# Binder substitutions on the loop face of a mycobacterial hydrolase-like protein

The surface covered by the binder was a run of loops rich in proline and arginine, flanked by a short stretch of helix. It belongs to the KANL3/Tex30 alpha/beta hydrolase-like domain-containing protein from Mycobacteriaceae, of which the sequence used may be one domain. The binder was an antibody Fv, numbered here sequentially along each chain. All structures and outcomes below were computed from predicted interfaces, and none has been confirmed by experiment.

Target sequence: MARELADGPLIAGGHSYGGRQTSMVVAAGDAALDVLTLFSYPVHPPGKPERMRTEHLPDIAAPTVFTHGSSDPFGTLDEVRAAAALIPAPTAVVEIIGARHDLGSKRLNVAALAVDAAVRLLPADRG

Starting design: VH: EVQLVESGGDLVKPGGSLKLSCAASGFDFDDYYMSWVRQTPDKRLEWVATINYDGSETYYPDSVKGRFTISRDNAKNTLYLQMSSLKSEDSAMYYCARDEDGYSSGPDYWGQGTLVTVSA VL: DIVMTQSPSSLTVTAGEKVTMSCTSSQSLYDIEYEQDLITWYQQKPGQPPKVLIYWNDFRASGVPDRFTGSGSGTDFTLTISSVQAEDLAVYYCQNNVNETSTFGGGTKLELK

Computed backbone of the complex, before any changes:
């Protein structure tokens, strides 16, 4: 689901499968975003860490935020950081301690943390 | 150690109501989806209800929708099932069950159950 | 709803034998994101609640002995016990987990001679 800001930067992405599909569209050059935001990126199928879904990541030109639960079976935080390192644009990894794939947290505003990280990746217009 | 202890099962007449409780301990209750699953006298298992970790989403099969309400009190680590308009077909052992995400792997821990008998 | 059909309804075998039991679904249980069939197998010993044995088709739950193996794909699934032991006397159930609306098979009862 794309999230458009009136007269502002375009920040878009998705959760899990939808986010991965958006990242592939961006990598193919079929969409231009100011920041790509990926919630619970499914780095590999659960229990199959050798089946990485990272082949397209080196082609992503947009700054990218990964928001990820430390208990997510689709990838450890170390695996997510390794995936983020493949992207040639600036990246950030937002860790949600204790959260699983649905990013449930009673103590944290996950959406706000992700937006804050995305805003920090926007090009500085003053430095 | 994970423990789920159901209570509140009883003999009720058709059309009656009953509220089941499940006391949870040994894990962070509010980090999990919770479910009720029942086992009828012929030993078939039937899913009855699922609730997400904060109670904002609930799910039911058509057979109980509108008659049963799942709820939780995270401050008390307790899961509930309010049953109304009970029918003889609702007679079963009712299990409280812990679930991770409401699908994919199914409930990973089940209580001992509480027996509900609906009989004239 | 997805119909889950188990066969046979009961099996009687000798300790140490290999046992297989079948579960078929009316629709595919395959999930693209998991790259896995979302089926769970349970063991229910007499007087006890069900206990998870296998999830995601072929992943053993913690503490489950290696003699239990899940296999299959699409709509046809098998639970195998490579060498049945006395403590394996139980009813075995399969469950589809492709969404929040789940259904169980009718069970396979395992008995020893």
């Amino acid at each position: 689901m794309a999230r458009e800001l009136a007269d502002g930067p375009l920040i878009a992405g998705g959760h899990s499968y939808g986010g991965r599909q958006t990242s592939m569209v961006v990598a193919a050059g079929d969409a231009a975003l100011d920041v790509l935001t990926l919630f619970s990126y499914p780095v590999h199928p659960p229990g199959k860490p050798e089946r990485m879904r990272t082949e397209h990541l080196p082609d992503i030109a947009a700054p990218t935020v990964f928001t990820h639960g430390s208990s997510d079976p689709f990838g450890t935080l170390d695996e997510v950081r390794a995936a983020a390192a493949l992207i040639p644009a600036p990246t950030a990894v937002v860790e949600i301690i204790g959260a699983r794939h649905d990013l449930g947290s009673k103590r944290l505003n996950v959406a706000a943390l992700a937006v804050d990280a995305a805003v920090r990746l926007l090009p500085a217009d003053r430095g | 150690e994970v423990q789920l202890v159901e209570s509140g099962g009883d003999l009720v007449k058709p059309g009656g109501s009953l509220k089941l409780s499940c006391a949870a301990s040994g894990f962070d209750f509010d980090d999990y989806y919770m479910s009720w699953v029942r086992q009828t006298p012929d030993k078939r298992l039937e899913w009855v209800a699922t609730i997400n970790y904060d109670g904002s989403e609930t799910y039911y099969p058509d057979s109980v929708k509108g008659r049963f309400t799942i709820s939780r009190d995270n401050a008390k680590n307790t899961l509930y099932l309010q049953m109304s308009s009970l029918k003889s077909e609702d007679s079963a052992m009712y299990y409280c069950a812990r679930d991770e995400d409401g699908y994919s792997s199914g409930p990973d821990y089940w209580g001992q159950g509480t027996l509900v008998t609906v009989s004239a | 709803d997805i119909v889950m059909t188990q066969s046979p309804s009961s099996l009687t075998v000798t300790a140490g034998e290999k046992v297989t039991m079948s579960c078929t679904s009316s629709q595919s249980l395959y999930d693209i994101e998991y790259e896995q069939d979302l089926i769970t197998w349970y063991q229910q010993k007499p007087g006890q609640p069900p206990k998870v044995l296998i999830y995601w088709n072929d992943f053993r739950a913690s503490g489950v002995p290696d003699r239990f193996t899940g296999s299959g794909s699409g709509t046809d699934f098998t639970l195998t016990i490579s060498s049945v032991q006395a403590e394996d006397l139980a009813v075995y159930y399969c469950q589809n987990n492709v969404n929040e609306t789940s259904t169980f098979g009718g069970g396979t009862k395992l008995e020893l001679k």

In the starting model, the light chain lay over target residues Y17, P45, P46, G47, K48, R51, R53 and F74, and the heavy chain over R100, G104 and K106. The site was therefore partly greasy and strongly basic. Each round altered the running best, which at first was the starting design.

## 1. Light-chain E35→Q

Round one made a single substitution in CDR-L1, light-chain E35→Q. The variant was predicted to engage the target less strongly than the running best did, so the starting design was kept. E35 had formed salt bridges with target R51 and R53, packed on P45 and made a backbone hydrogen bond to K48. The model gave no trustworthy placement for Q35. Glutamine is close to glutamate in size but uncharged, so the loss of the salt bridges probably mattered.

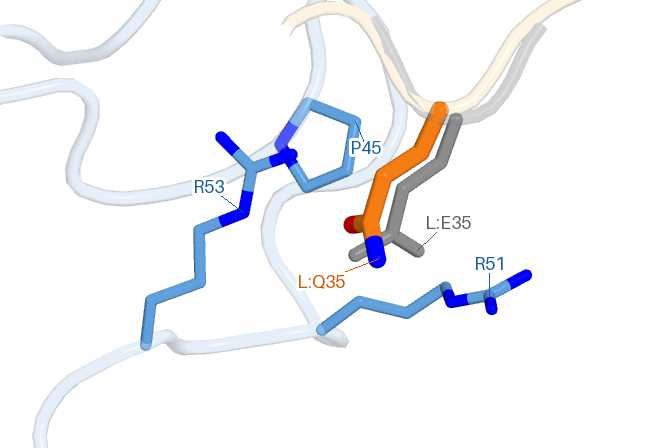
Light-chain E35→Q laid onto the earlier design's pose, with the old side chain in gray, the new one in orange and target residues P45, R51 and R53 in blue. Dashes in these pictures mark polar contacts in a single prediction; only those that persist from model to model count as bonds in the text.

## 2. Heavy-chain Y33→H + light-chain I32→V

This round joined heavy-chain Y33→H in CDR-H1 to light-chain I32→V in CDR-L1. Compared with the running best, the pair was predicted to reduce affinity for the target, and it was not carried forward. Y33 had only grazed target D102, while I32 had packed on Y17. Neither new residue was placed reliably. Valine is slightly smaller than isoleucine and may have covered Y17 less well, but the two effects cannot be separated.

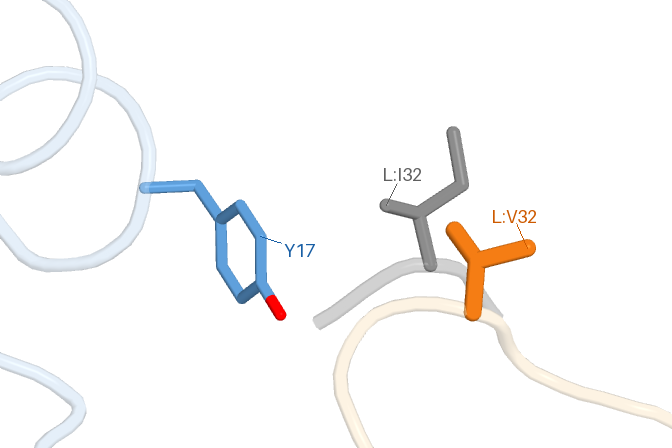
Light-chain I32→V beside target residue Y17.

## 3. Heavy-chain D30→W + light-chain I32→P + light-chain E35→D

Three substitutions were combined: heavy-chain D30→W, light-chain I32→P and light-chain E35→D. Together they seemed unfavorable to predicted binding, and the starting design remained the running best. D30 had formed a salt bridge with target K106, I32 had packed on Y17, and E35 had paired with R51 and R53. No new contact could be assigned with confidence. Aspartate keeps the negative charge of E35 on a shorter side chain, which may have reached the arginines less well; the other two changes could equally have contributed.

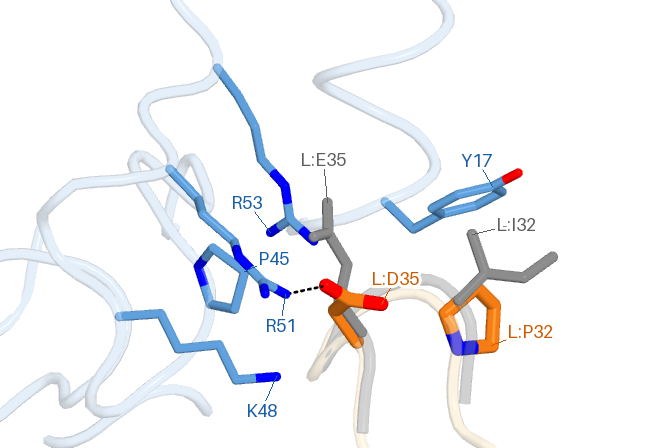
Light-chain E35→D and I32→P, with target residues Y17, P45, K48, R51 and R53.

## 4. Heavy-chain Y32→D + light-chain E35→M + light-chain Q36→D

Heavy-chain Y32→D was tested alongside light-chain E35→M and Q36→D. The result was, by prediction, probably a worse binder, and it was set aside. Y32 had packed on target R100 and hydrogen-bonded to it, E35 had held R51 and R53, and Q36 had made only marginal contact with K48. The replacements had no dependable pose. Methionine has no charge to offer the two arginines, a likely part of the cost, although the share of each substitution is unknown.

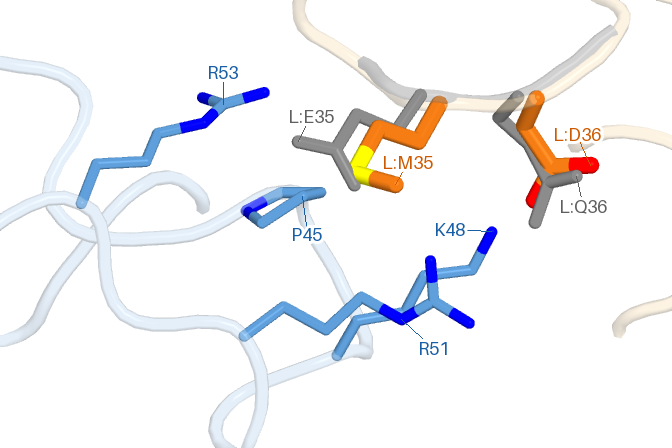
Light-chain E35→M and Q36→D, with target residues P45, K48, R51 and R53.

## 5. Heavy-chain Y32→L + light-chain E35→V

Here heavy-chain Y32→L accompanied light-chain E35→V. Predicted binding to the target was severely impaired, and the running best was unchanged. The substitutions replaced the tyrosine that had met target R100 and the glutamate that had bridged R51 and R53. The model could not settle where L32 or V35 would sit. Both are nonpolar side chains, so neither could restore the lost polar or charged interactions; which loss weighed more was not resolved.

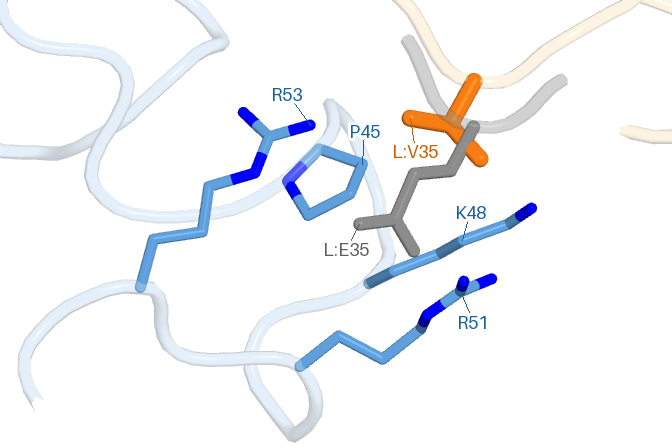
Light-chain E35→V, with target residues P45, K48, R51 and R53.

## 6. Light-chain Y34→T

A lone substitution, light-chain Y34→T, was made in CDR-L1. The variant was predicted to engage the target far less strongly than the running best did, and it was not retained. Y34 had packed on target P46 and F74. T34 had no confident placement, but threonine is much smaller and probably left this greasy patch poorly covered.

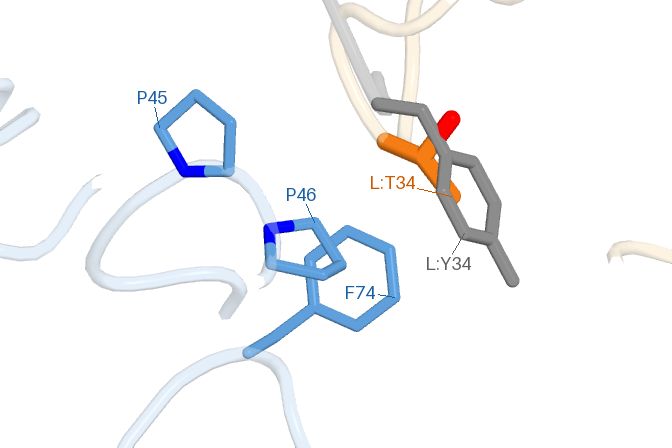
Light-chain Y34→T laid onto the earlier design's pose, with target residues P45, P46 and F74.

## 7. Heavy-chain Y53→S + heavy-chain D99→N

Both substitutions fell in the heavy chain: Y53→S in CDR-H2 and D99→N in CDR-H3. Compared with the running best, they were predicted to reduce affinity for the target, and the starting design was retained. Y53 had packed on target G104, whereas D99 had no steady contact. The new residues were not placed reliably. Serine lacks the aromatic ring that had covered G104, a plausible reason for the loss, though D99→N was not tested separately.

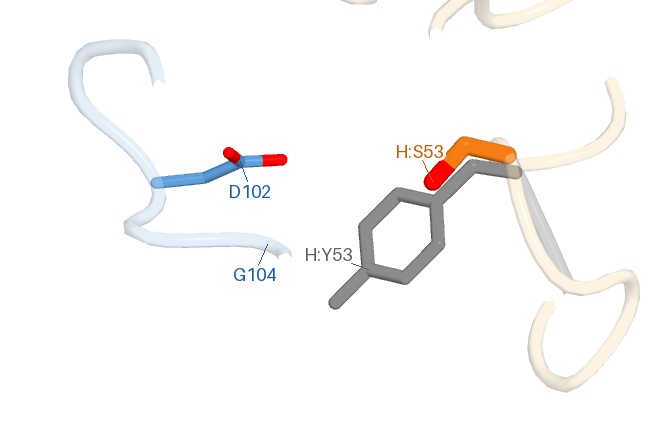
Heavy-chain Y53→S laid onto the earlier design's pose, with target residues D102 and G104.

## 8. Heavy-chain D28→S

Heavy-chain D28→S was introduced alone in CDR-H1. It seemed inconsequential for predicted binding, and the running best was left as it was. Neither D28 nor S28 had a steady target contact, which fits the result. The nearby D31 lost its backbone hydrogen bond to target R100, without a discernible predicted cost.

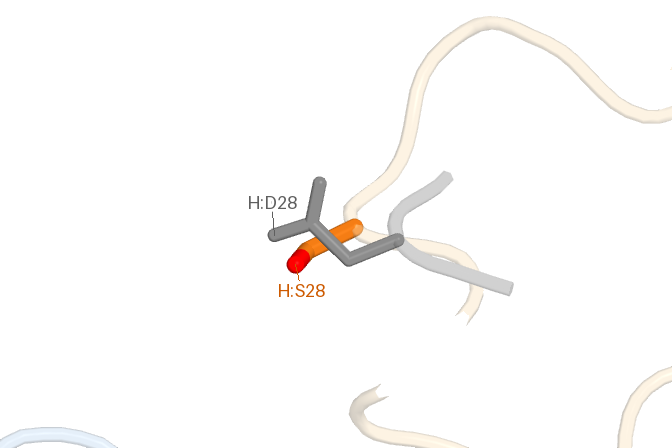
Heavy-chain D28→S, with no target residue close enough to be drawn.

## 9. Heavy-chain D30→S

The next single substitution was heavy-chain D30→S, also in CDR-H1. By prediction it was probably a neutral change, and it was not carried forward. D30 had packed on target K106 and formed a salt bridge with it; S30 kept no steady contact. The salt bridge therefore appeared to contribute little to the predicted strength.

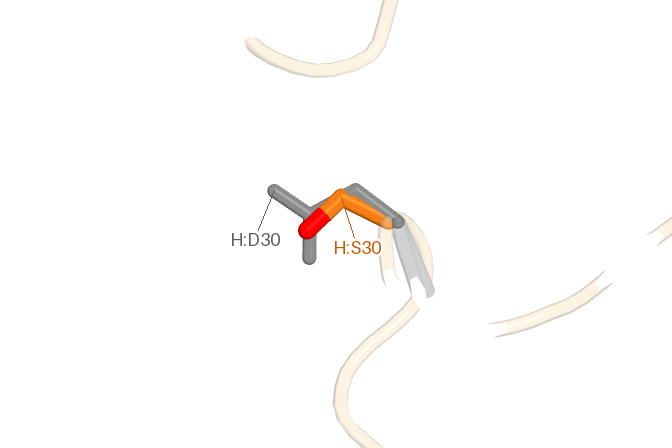
Heavy-chain D30→S, with the old binder laid onto the new pose and no target residue close enough to be drawn.

## 10. Light-chain D37→S

Light-chain D37→S was made alone in CDR-L1. Predicted binding to the target was improved, and this variant became the running best. Neither D37 nor S37 had a steady target contact. Elsewhere, heavy-chain E100 lost its packing and salt bridge with target R100, which would not by itself suggest a gain. The contacts do not explain this result.

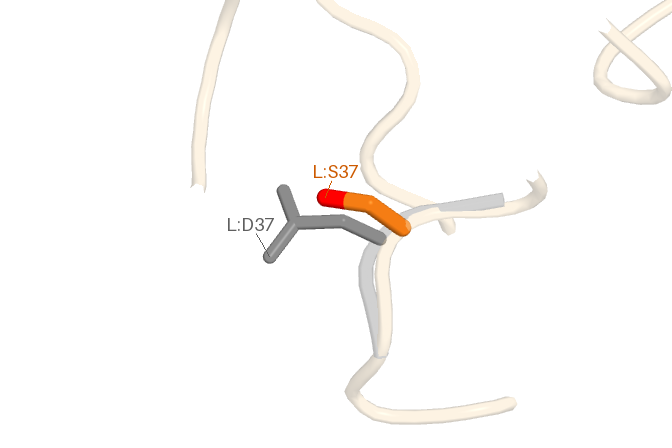
Light-chain D37→S, with no target residue close enough to be drawn.

## 11. Heavy-chain Y33→D + light-chain Y34→F

On the S37 background, heavy-chain Y33→D was joined to light-chain Y34→F. The variant was predicted to engage the target far less strongly than the running best did, and it was rejected. Y33 had lightly touched target D102, and Y34 had packed on P46 and F74. Neither replacement had a confident pose. An aspartate at position 33 would bring negative charge towards the acidic D102, a possible source of repulsion, but the contribution of F34 remains open.

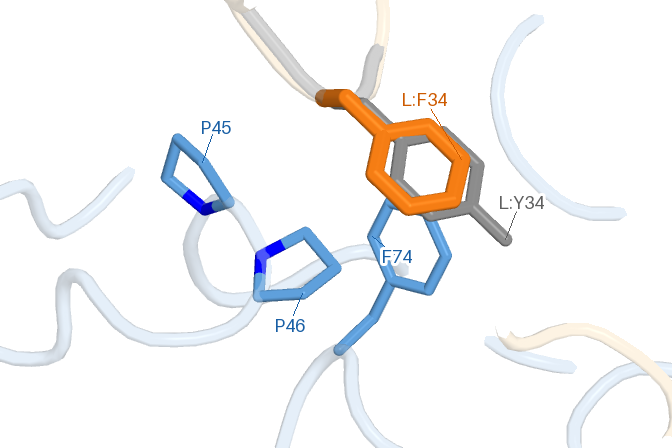
Light-chain Y34→F, with target residues P45, P46 and F74.

## 12. Heavy-chain D30→W + light-chain E33→F + light-chain Q36→Y

Heavy-chain D30→W was combined with light-chain E33→F and Q36→Y. Compared with the running best, the set was predicted to reduce affinity for the target greatly, and S37 remained the only change carried. E33 had packed on target Y17 and F74 and formed salt bridges with R20 and R53; D30 had paired with K106, and Q36 had barely met K48. None of the new side chains was placed reliably. Phenylalanine cannot replace the charge of E33 facing two arginines, which probably hurt, though not necessarily alone.

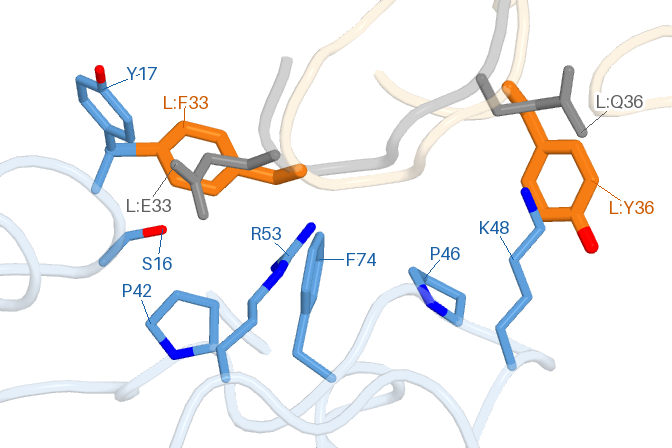
Light-chain E33→F and Q36→Y, with target residues S16, Y17, P42, P46, K48, R53 and F74.

## 13. Heavy-chain E100→Q + light-chain Y34→L + light-chain Q36→N

This round brought together heavy-chain E100→Q in CDR-H3 and light-chain Y34→L and Q36→N in CDR-L1. The combination seemed favorable to predicted binding and became the running best. Q100, like E100 before it, only brushed target R100, and N36 lost the faint contact with K48. L34 still packed on P46 but no longer on F74. Instead, heavy-chain Y103 packed on F74 and H101, and light-chain W56 reached P73. This added aromatic and nonpolar packing may account for the gain, which cannot be assigned to any one substitution.

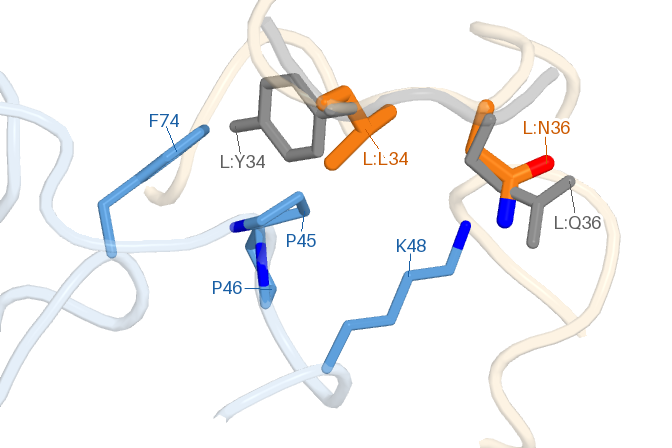
Light-chain Y34→L and Q36→N, with target residues P45, P46, K48 and F74.

## 14. Heavy-chain D99→L + light-chain L34→Y

Heavy-chain D99→L was paired with light-chain L34→Y, which restored the original tyrosine. The product was, by prediction, probably a worse binder, and the running best stood. Y34 again packed on target P46 and F74, but heavy-chain Y103 lost F74 and H101. Heavy-chain D28 and D31 gained salt bridges with R107, and D54 packed on K106, evidently without compensating. Losing the Y103 packing may explain the decline; L99 made no steady contact, yet its influence cannot be excluded.

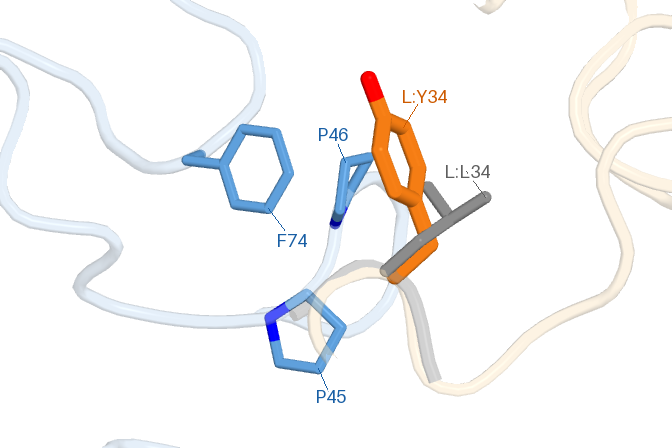
Light-chain L34→Y, with target residues P45, P46 and F74.

## 15. Heavy-chain Y53→L + heavy-chain Y103→N + light-chain L34→G

Three contact residues were replaced together: heavy-chain Y53→L, heavy-chain Y103→N and light-chain L34→G. Predicted binding to the target was badly impaired, and the variant was dropped. Y53 had hydrogen-bonded to and packed on target D102, Y103 had packed on F74 and H101, and L34 had covered P46. No replacement had a confident pose. The set removed two aromatic rings and one greasy side chain, a probable cause that cannot be divided among them.

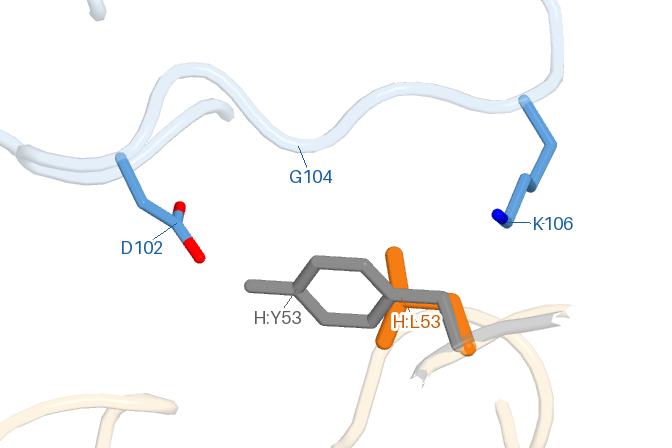
Heavy-chain Y53→L laid onto the earlier design's pose, with target residues D102, G104 and K106.

## 16. Heavy-chain D28→S + heavy-chain G102→Y

Heavy-chain D28→S returned, now with G102→Y in CDR-H3. The variant was predicted to engage the target more strongly than the running best did, and it replaced it. Neither S28 nor Y102 had a steady target contact; G102 had merely skimmed H101. Their neighbors changed instead: Q100 packed on target R100, and D101 packed on D102 and hydrogen-bonded to its backbone. Since D28→S alone had been neutral in the starting design, G102→Y may have mattered more, perhaps by resettling the loop, but it was never isolated.

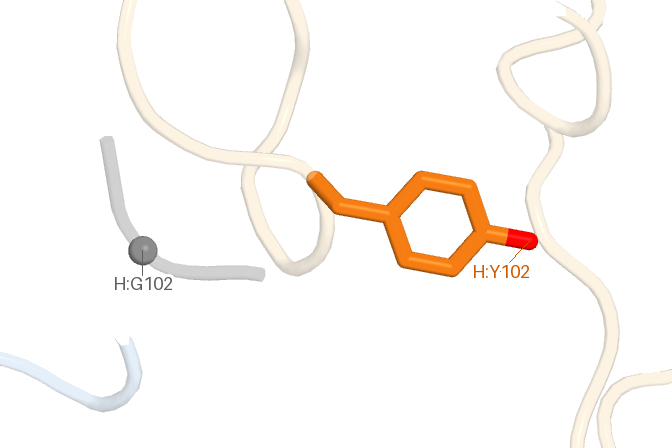
Heavy-chain G102→Y, with the old binder laid onto the new pose and no target residue close enough to be drawn.

## 17. Heavy-chain D31→N + light-chain I32→N + light-chain F59→H

Heavy-chain D31→N was combined with light-chain I32→N and F59→H. Compared with the running best, the trio was predicted to reduce affinity for the target, and it was not adopted. N31 gained a backbone hydrogen bond to target R100 and a side-chain one to K106, where D31 had only touched S105. On the light chain, however, position 32 lost its backbone hydrogen bond to R53, and H59 barely met P46 and G47, on which F59 had packed. These light-chain losses probably outweighed the heavy-chain gains.

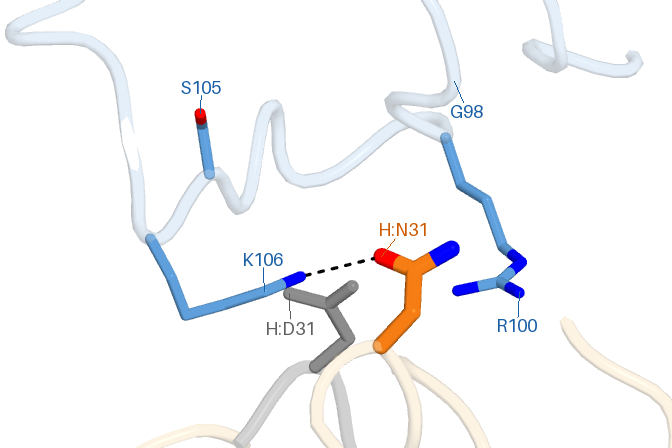
Heavy-chain D31→N, with target residues G98, R100, S105 and K106.

## The best design and what the target favors

The best design overall was the variant from round 16, predicted to bind far more strongly than the starting design. It carried heavy-chain D28→S + E100→Q + G102→Y and light-chain Y34→L + Q36→N + D37→S.

Final design: VH: EVQLVESGGDLVKPGGSLKLSCAASGFSFDDYYMSWVRQTPDKRLEWVATINYDGSETYYPDSVKGRFTISRDNAKNTLYLQMSSLKSEDSAMYYCARDQDYYSSGPDYWGQGTLVTVSA VL: DIVMTQSPSSLTVTAGEKVTMSCTSSQSLYDIELENSLITWYQQKPGQPPKVLIYWNDFRASGVPDRFTGSGSGTDFTLTISSVQAEDLAVYYCQNNVNETSTFGGGTKLELK

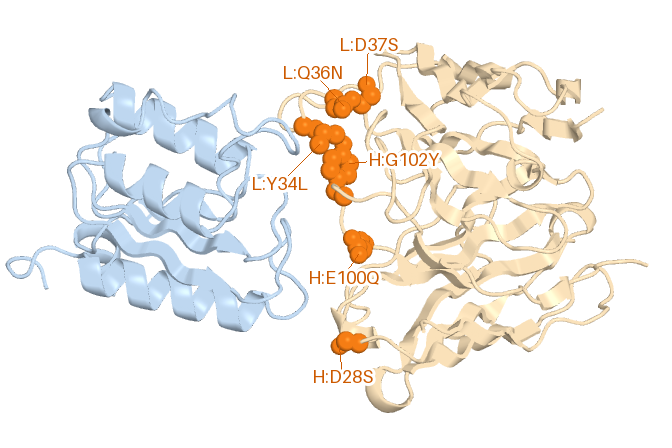
The whole final complex, with the target in pale blue, the binder in pale orange and the side chains that differ from the start as orange spheres.

The predictions favor a negatively charged light chain over the target's arginines. E35 met R51 and R53, and all four replacements tried there accompanied weaker predicted binding, although only glutamine was tested alone. E33 faced R20 and R53; its one replacement, phenylalanine, came with other changes.

Beside these charges, the proline-rich surface favors greasy or aromatic cover. Light-chain position 34 needs enough bulk to pack on P46: threonine alone was strongly unfavorable, while leucine belonged to an improved combination. W56 and F59 covered the neighboring prolines and glycine. On the heavy chain, Y53 and Y103 supplied aromatic contacts with D102, G104, F74 and H101, and their replacements appeared only in weaker combinations. D101 could pair with R100, despite lying close to the acidic D102.

What the predictions advise against is removing charge from light-chain position 35 or shrinking position 34. They give less reason to protect every salt bridge, since heavy-chain D30→S was neutral. Nor do they confine useful changes to direct contacts: light-chain D37→S improved the prediction without touching the target.